Q: The target is a DUF370 domain-containing protein from Paenibacillus: MTFEAGQVLVSDQDFESAIKHKVLVHVSQNGVRQRPINTISGYNEKTITLSDGKRILREAHIFRTLTEEESKEQQ

The starting nanobody, numbered sequentially, is: QVQLVESVGGLVQPGDSLRLSCAASGPKFSRLFVAWFRQVPGKEREFVSHISNIGRTEYADSVEGRFTISRDSAKRTVYLQMNTLAPEDTAAYYCAANYWYDARPYSPSVYDSWGQGTLVTVSS

The predicted pose of the binder on its target:
């Protein structure tokens, strides 16, 4: 499964696919970006683990793929 | 903490099929990630197969197409159907589980719980 630009990740299937395809993820809370752009290395019922080792609560944060503009900034 | 019990293995002939089961006791079977590993004496544990909590499966290249991992929530059990067995499949088989998905499901170190192991022998 591939993701569209700016797609919000919510389900276990979303996160599992994002890990498999090494998708870059934006993480925010209350509209504010919380972490450097990163891939995801794991998940469970309550947390998402970023590839830098940081564990982020699923319920309290928005996880999404990069927009087209954000992707250009990573190049 | 989940406890895992494998079915009894067996002695079979090349070309035979065998189904292993891994019964899980403990909370939240629906959140469990389960893998099968195998080990030949003198070698490291080898990844065989993984099934995620949502039913997505992964296989080692050496068994893909011959082995099938599945889960049955009503029976709280994960199965490994092994078809077209060959002498190279002879090993102790272990089920392993944890409550998270890791990008490296093939690594034994990510699993918190392990069965006692069951011997499968395929005669040469």
């Amino acid at each position: 499964m591939t993701f569209e630009a700016g797609q919000v990740l919510v389900s276990d299937q979303d996160f599992e696919s994002a890990i498999k395809h090494k998708v870059l993820v934006h993480v925010s809370q209350n509209g504010v970006r919380q972490r450097p752009i990163n891939t995801i290395s794991g998940y469970n019922e309550k947390t998402i683990t970023l590839s830098d080792g940081k564990r982020i609560l699923r319920e309290a944060h928005i996880f999404r793929t990069l927009t087209e503009e954000e992707s250009k900034e990573q190049q | 903490q989940v406890q895992l019990v494998e079915s009894v293995g067996g002695l079979v002939q090349p070309g035979d099929s065998l189904r292993l089961s891994c019964a899980a006791s403990g909370p939240k079977f629906s959140r469990l990630f389960v893998a099968w590993f195998r080990q030949v004496p003198g070698k490291e544990r080898e990844f065989v197969s993984h099934i995620s909590n949502i039913g997505r499966t992964e296989y080692a290249d050496s068994v893909e197409g011959r082995f099938t991992i599945s889960r049955d929530s009503a029976k709280r059990t994960v199965y490994l159907q092994m078809n077209t067995l060959a002498p190279e499949d002879t090993a102790a088989y272990y089920c392993a589980a944890n409550y998270w998905y890791d990008a490296r499901p093939y690594s034994p170190s990510v699993y918190d719980s392990w069965g006692q192991g069951t011997l499968v022998t395929v005669s040469s």

All structures and binding outcomes here come from computation rather than measurement.

What happens to binding with tyrosine in place of the binder's Ile54?

A: It is predicted to weaken. In CDR2, Ile54 rests against the target's helical Asp12, Gln13 and Glu16. Tyrosine yields no reliable pose, perhaps because its ring is too large there.

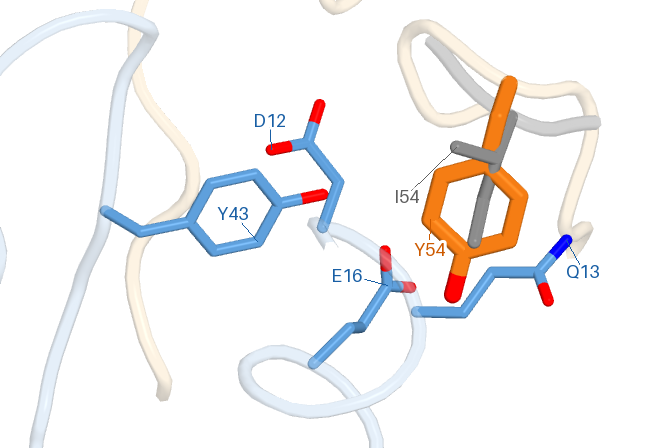
Tyrosine (orange) in place of Ile54 (gray), with target Asp12, Gln13, Glu16 and Tyr43 (blue). Throughout, dashed lines are the polar contacts of just the one model drawn; a bond that most other predictions lack is treated as absent in the text.

Q: What do proline in place of Phe33, isoleucine in place of Tyr101, glutamate in place of Asp102 and glycine in place of Ala103 do?

A: They weaken predicted binding, leaving the pose uncertain. The binder's Phe33 and Tyr101 normally contact target Tyr43, while the backbones of Tyr101 and Ala103 hydrogen-bond to the target strand. Any of these mutations could contribute.

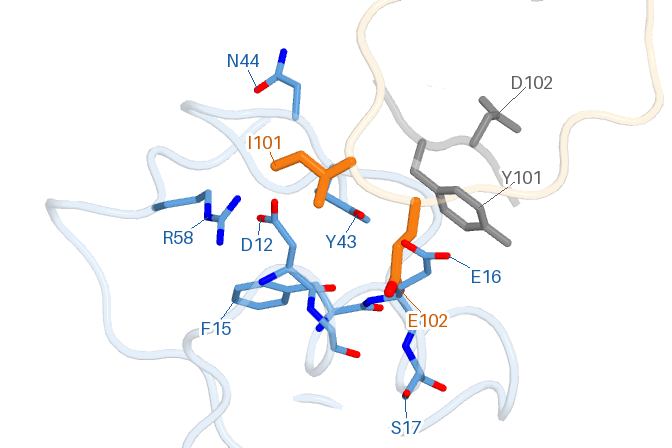
Isoleucine at 101 and glutamate at 102, overlaid on the parent pose, with target residues including Glu16 and Tyr43.

Q: Do histidine in place of Phe33 and phenylalanine in place of Trp100 make it bind better?

A: Yes, predicted binding goes up, and this becomes the parent sequence. His33 in CDR1 still touches target Tyr43. In CDR3, Phe100 keeps tryptophan's contacts with target Tyr43 and Asn44 and adds Gly42 and Thr49, although binder Arg56 leaves target Glu16. The smaller ring may sit more snugly, but neither mutation is tested alone.

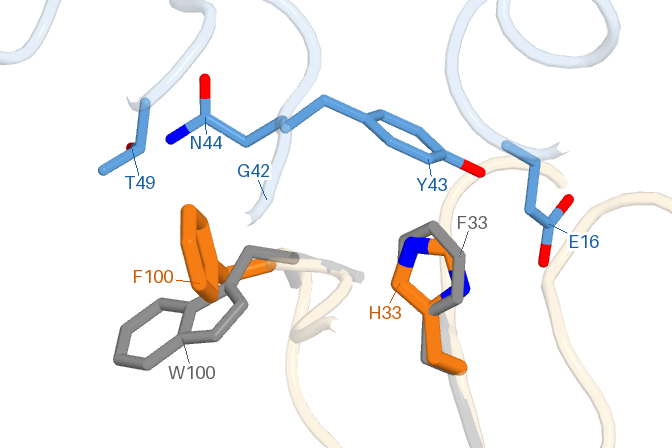
Phenylalanine at 100 and histidine at 33, with target Gly42, Tyr43, Asn44 and Thr49.

Q: Does binding survive threonine in place of Lys28, arginine in place of Asn53, tyrosine in place of Phe100 and serine in place of Asp102?

A: Yes, it is predicted to stay about the same, so the parent sequence stands. Arg53 gains a salt bridge to target Asp12, while Thr28 loses the one to Glu45. Tyr100 gives up target Asn44 and Thr49, and His33 leaves Tyr43. Gains and losses may cancel.

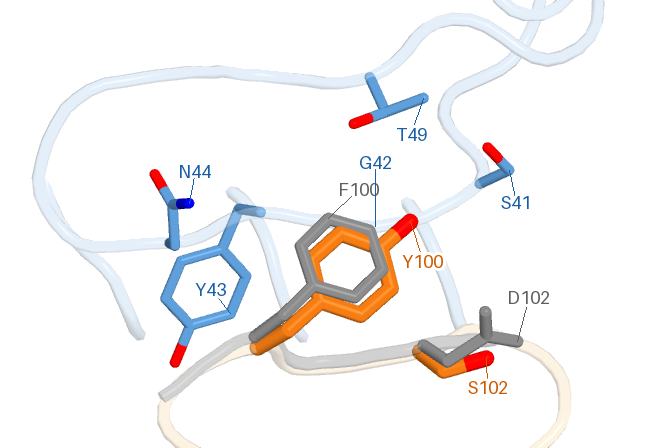
Tyrosine at 100 and serine at 102, with target Ser41 through Asn44 and Thr49.

Q: What happens with serine in place of Tyr101?

A: Predicted binding gets much weaker, with no dependable pose. Tyr101 lies against Glu16 and Ile19 on the target's helix and Tyr43 on its strand. Serine is probably too small to span them.

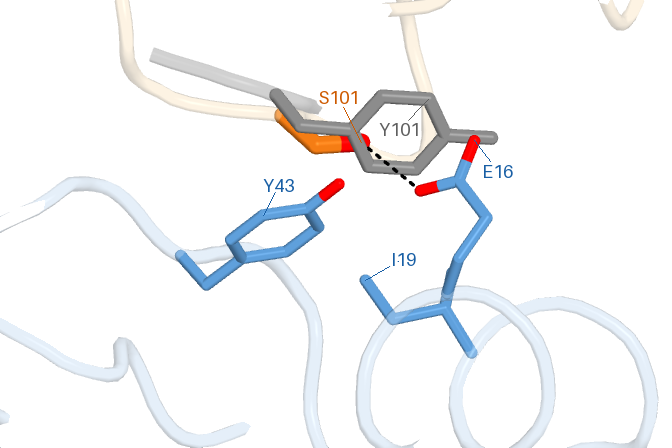
Serine at 101, with target Glu16, Ile19 and Tyr43.

Q: What does threonine in place of Arg56 do?

A: It strengthens predicted binding and is carried forward. This CDR2 arginine hydrogen-bonds to target Ser17 but sits near the similarly positive Lys20. Threonine hydrogen-bonds to target Glu16 instead, and likely relieves that repulsion.

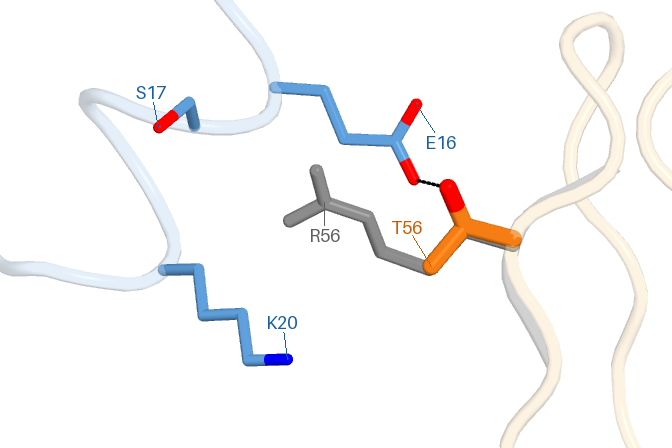
Threonine at 56, with target Glu16, Ser17 and Lys20.

Q: Do arginine in place of Thr56, valine in place of Tyr99, leucine in place of Tyr101 and arginine in place of Ala103 improve binding?

A: No, it is predicted to bind far worse, and no convincing pose emerges. The variant undoes the last gain, removes the ring at 101 and puts a long side chain beside target Ser41. Their separate effects are unresolved.

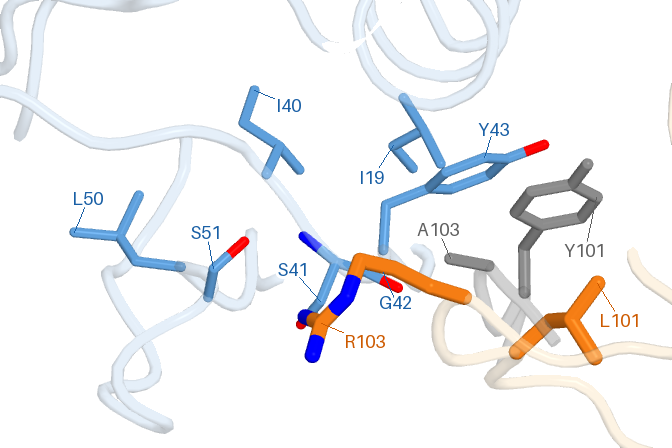
Leucine at 101 and arginine at 103, overlaid on the parent pose, with target residues including Ile19, Ser41 and Tyr43.

Q: Does binding survive threonine in place of Ala103 intact?

A: No, it weakens sharply in the prediction. Threonine keeps alanine's packing and backbone hydrogen bond with target Ser41, and even reaches Ile19. The contacts don't explain the drop, though a branched side chain might strain this close approach.

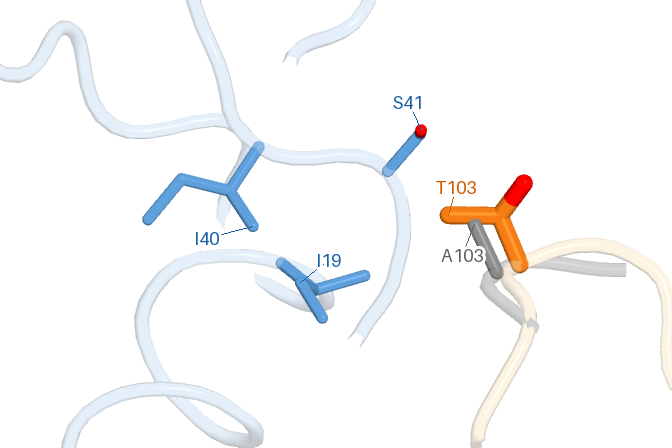
Threonine at 103, with target Ile19, Ile40 and Ser41.

Q: What happens with arginine in place of Asn53 on its own?

A: Predicted binding improves, giving a new parent sequence. Asparagine's hydrogen bonds to target Asp12 and Tyr43 give way to a salt bridge with Asp12. A positive charge seems to suit this acidic patch.

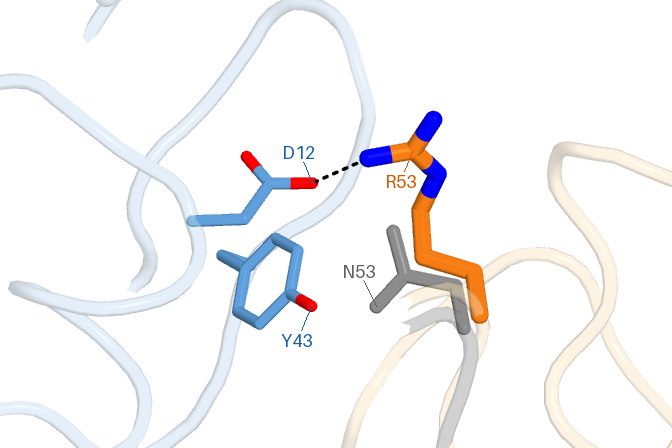
Arginine at 53, with target Asp12 and Tyr43.

Q: What does lysine in place of Arg53 do?

A: It strengthens predicted binding and is kept. Lysine retains the salt bridge to target Asp12, adds one to Glu45 and lies against Asp12 and Tyr43. Reaching both acids may outweigh the loss of binder His33's contact with Tyr43.

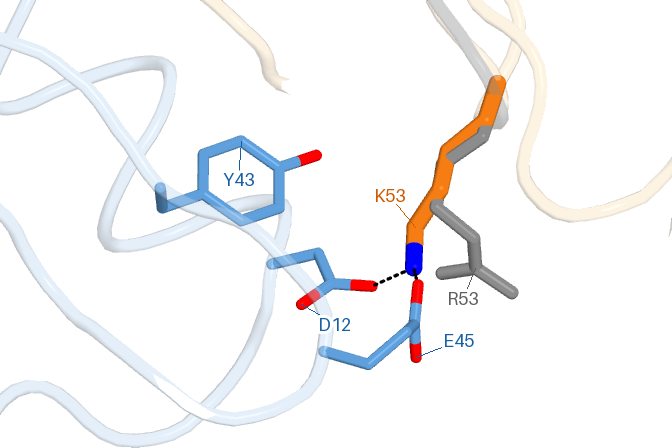
Lysine at 53, with target Asp12, Tyr43 and Glu45.

Q: Do arginine in place of Lys53, serine in place of Asn98, serine in place of Asp102 and lysine in place of Ser107 help binding?

A: Yes, predicted binding goes up, and all join the parent sequence. Arg53 pairs only with target Asp12, and Phe100 leaves Asn44. However, binder Lys28 and Arg31 regain salt bridges to target Glu45 and Asp12 respectively, though Arg31 also nears the positive Arg58.

Positions 98 and 107 make no lasting target contact, and 102 only grazes it. The more positive CDR3 may suit this acidic site, or the loop may shift, but no single mutation can be credited.

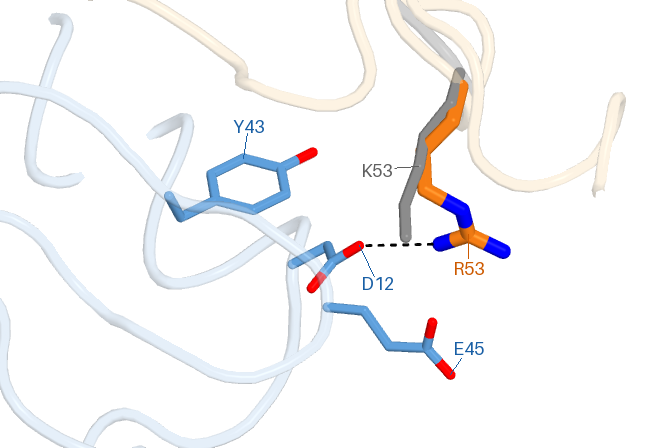
Arginine in place of Lys53, with target Asp12, Tyr43 and Glu45.

Q: Does binding survive threonine in place of Tyr101?

A: No, predicted binding falls steeply and the pose becomes unreliable. Like serine, threonine offers a hydroxyl but probably lacks the reach to cover target Glu16, Ile19 and Tyr43.

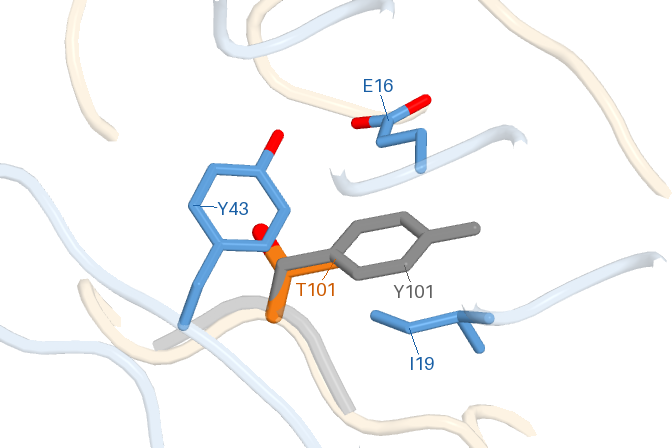
Threonine at 101, with target Glu16, Ile19 and Tyr43.

Q: What happens with asparagine in place of Thr56 and glycine in place of Phe100?

A: Binding is predicted to get weaker. Asn56 preserves the hydrogen bond to target Glu16, and Arg31 gains a salt bridge to Glu45. Glycine only brushes the target where phenylalanine covers Gly42, Tyr43 and Thr49, making the missing ring the likelier cause.

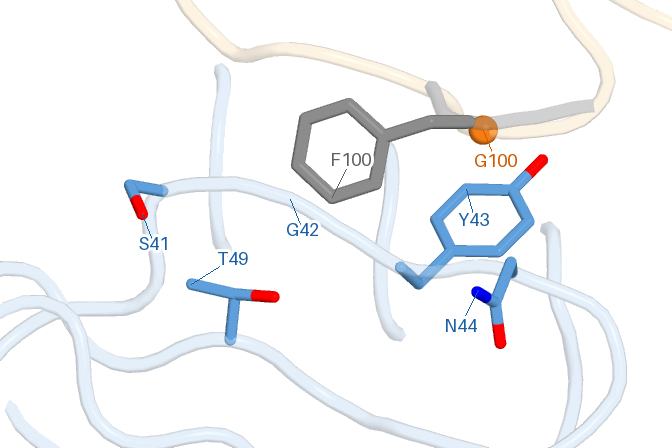
Glycine at 100, with target Ser41 through Asn44 and Thr49.

Q: What does valine in place of Tyr101 do?

A: It greatly weakens predicted binding, with no trustworthy pose. Valine is hydrophobic but short, which suggests that hydrophobicity alone cannot replace tyrosine's span from target Glu16 and Ile19 to Tyr43.

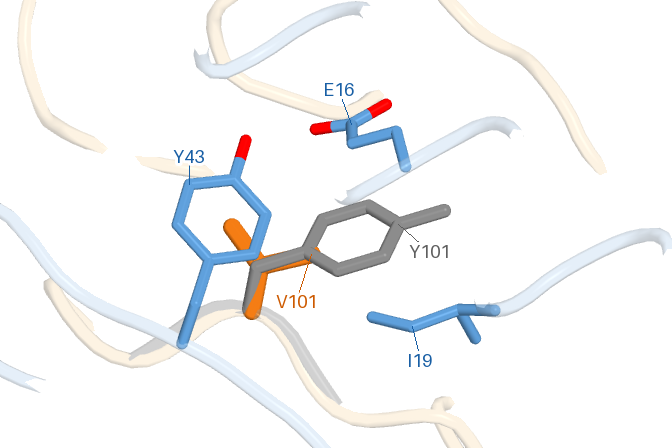
Valine at 101, with target Glu16, Ile19 and Tyr43.

Q: Does arginine in place of Ser52 make it bind better?

A: No, it is predicted to bind far worse, without a settled pose. In CDR2, Ser52 hydrogen-bonds to target Glu16. Arginine could complement that charge in principle, but there may be no room for it.

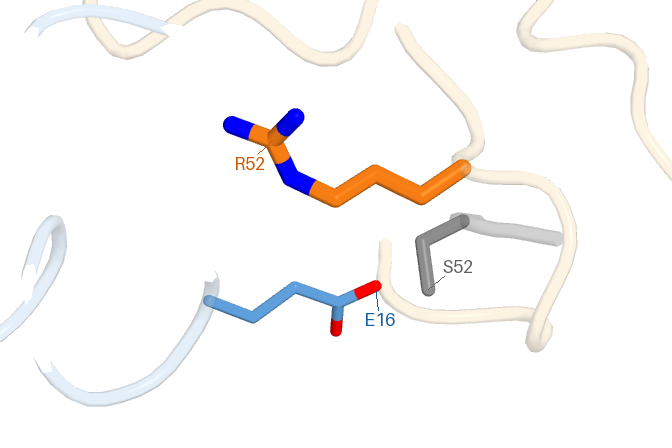
Arginine at 52, with target Glu16.

Q: Does binding survive arginine in place of Ser52 together with serine in place of Tyr99?

A: No, predicted binding again drops heavily and the pose is uncertain. Tyr99 only skims target Tyr43 and Asn44. Arg52 alone gives a similar result, so this says little about position 99.

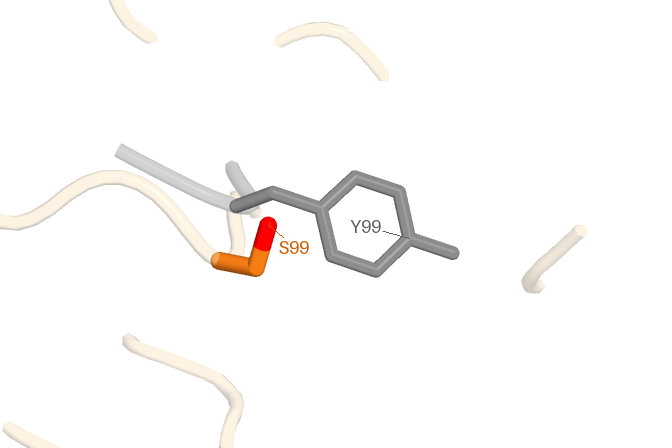
Serine at 99, with no target residue near enough to draw.

Q: What happens with threonine in place of Arg31, lysine in place of Arg53, asparagine in place of Thr56 and methionine in place of Tyr101?

A: Predicted binding gets weaker. Thr31 loses the salt bridge to target Asp12 and His33 leaves Tyr43, while Lys53 and Asn56 maintain their bonds to Asp12 and Glu16. Met101 misses target Ile19 but holds Glu16 and Tyr43, including the backbone hydrogen bond. Its length may help preserve the pose, though the cause of the decline isn't isolated.

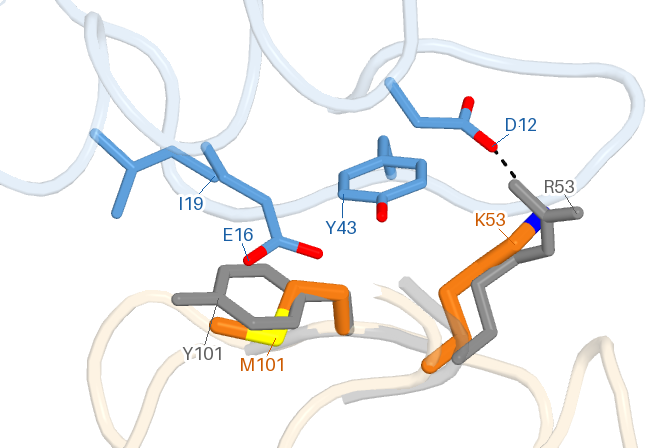
Methionine at 101 and lysine at 53, with target Asp12, Glu16, Ile19 and Tyr43.

Q: Which design comes out best?

A: The standing parent sequence, which has a confidently modelled interface and is predicted to bind far better than the start. It carries the new residues His33, Arg53, Thr56, Ser98, Phe100, Ser102 and Lys107: QVQLVESVGGLVQPGDSLRLSCAASGPKFSRLHVAWFRQVPGKEREFVSHISRIGTTEYADSVEGRFTISRDSAKRTVYLQMNTLAPEDTAAYYCAASYFYSARPYKPSVYDSWGQGTLVTVSS

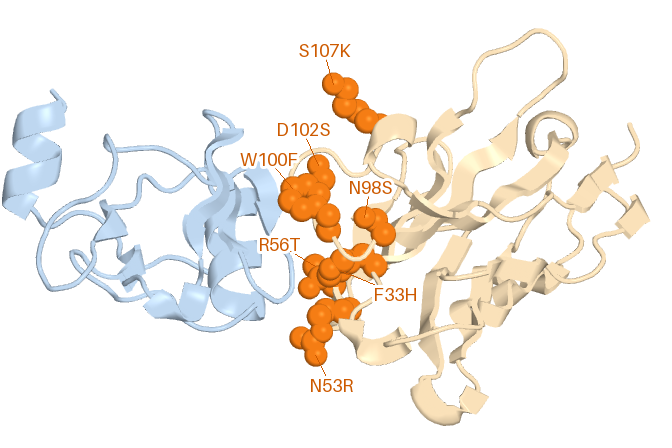
The final complex, with the target pale blue, the binder pale orange and changed side chains as orange spheres.

Q: What does this target want from a binder?

A: The predictions favor a CDR3 whose backbone pairs with target Ser41 and Tyr43. Binder Tyr101 spans helix and strand, Phe100 lays a ring over target Gly42, Tyr43 and Thr49, and position 103 does best as alanine. His33 also touches target Tyr43, though that contact appears dispensable.

Around the target's acidic Asp12 and Glu45, they favor arginine or lysine at binder position 53, supported by Lys28 and Arg31. Near target Glu16, they favor small hydrogen-bonding side chains, Ser52 and Thr56, with Ile54 resting on the helix.

They disfavor short side chains at 101, threonine at 103, tyrosine at 54 and probably glycine at 100. Positive charge also needs careful placement: arginine fares poorly at 52, where space seems tight, and trails threonine at 56, beside the target's Lys20.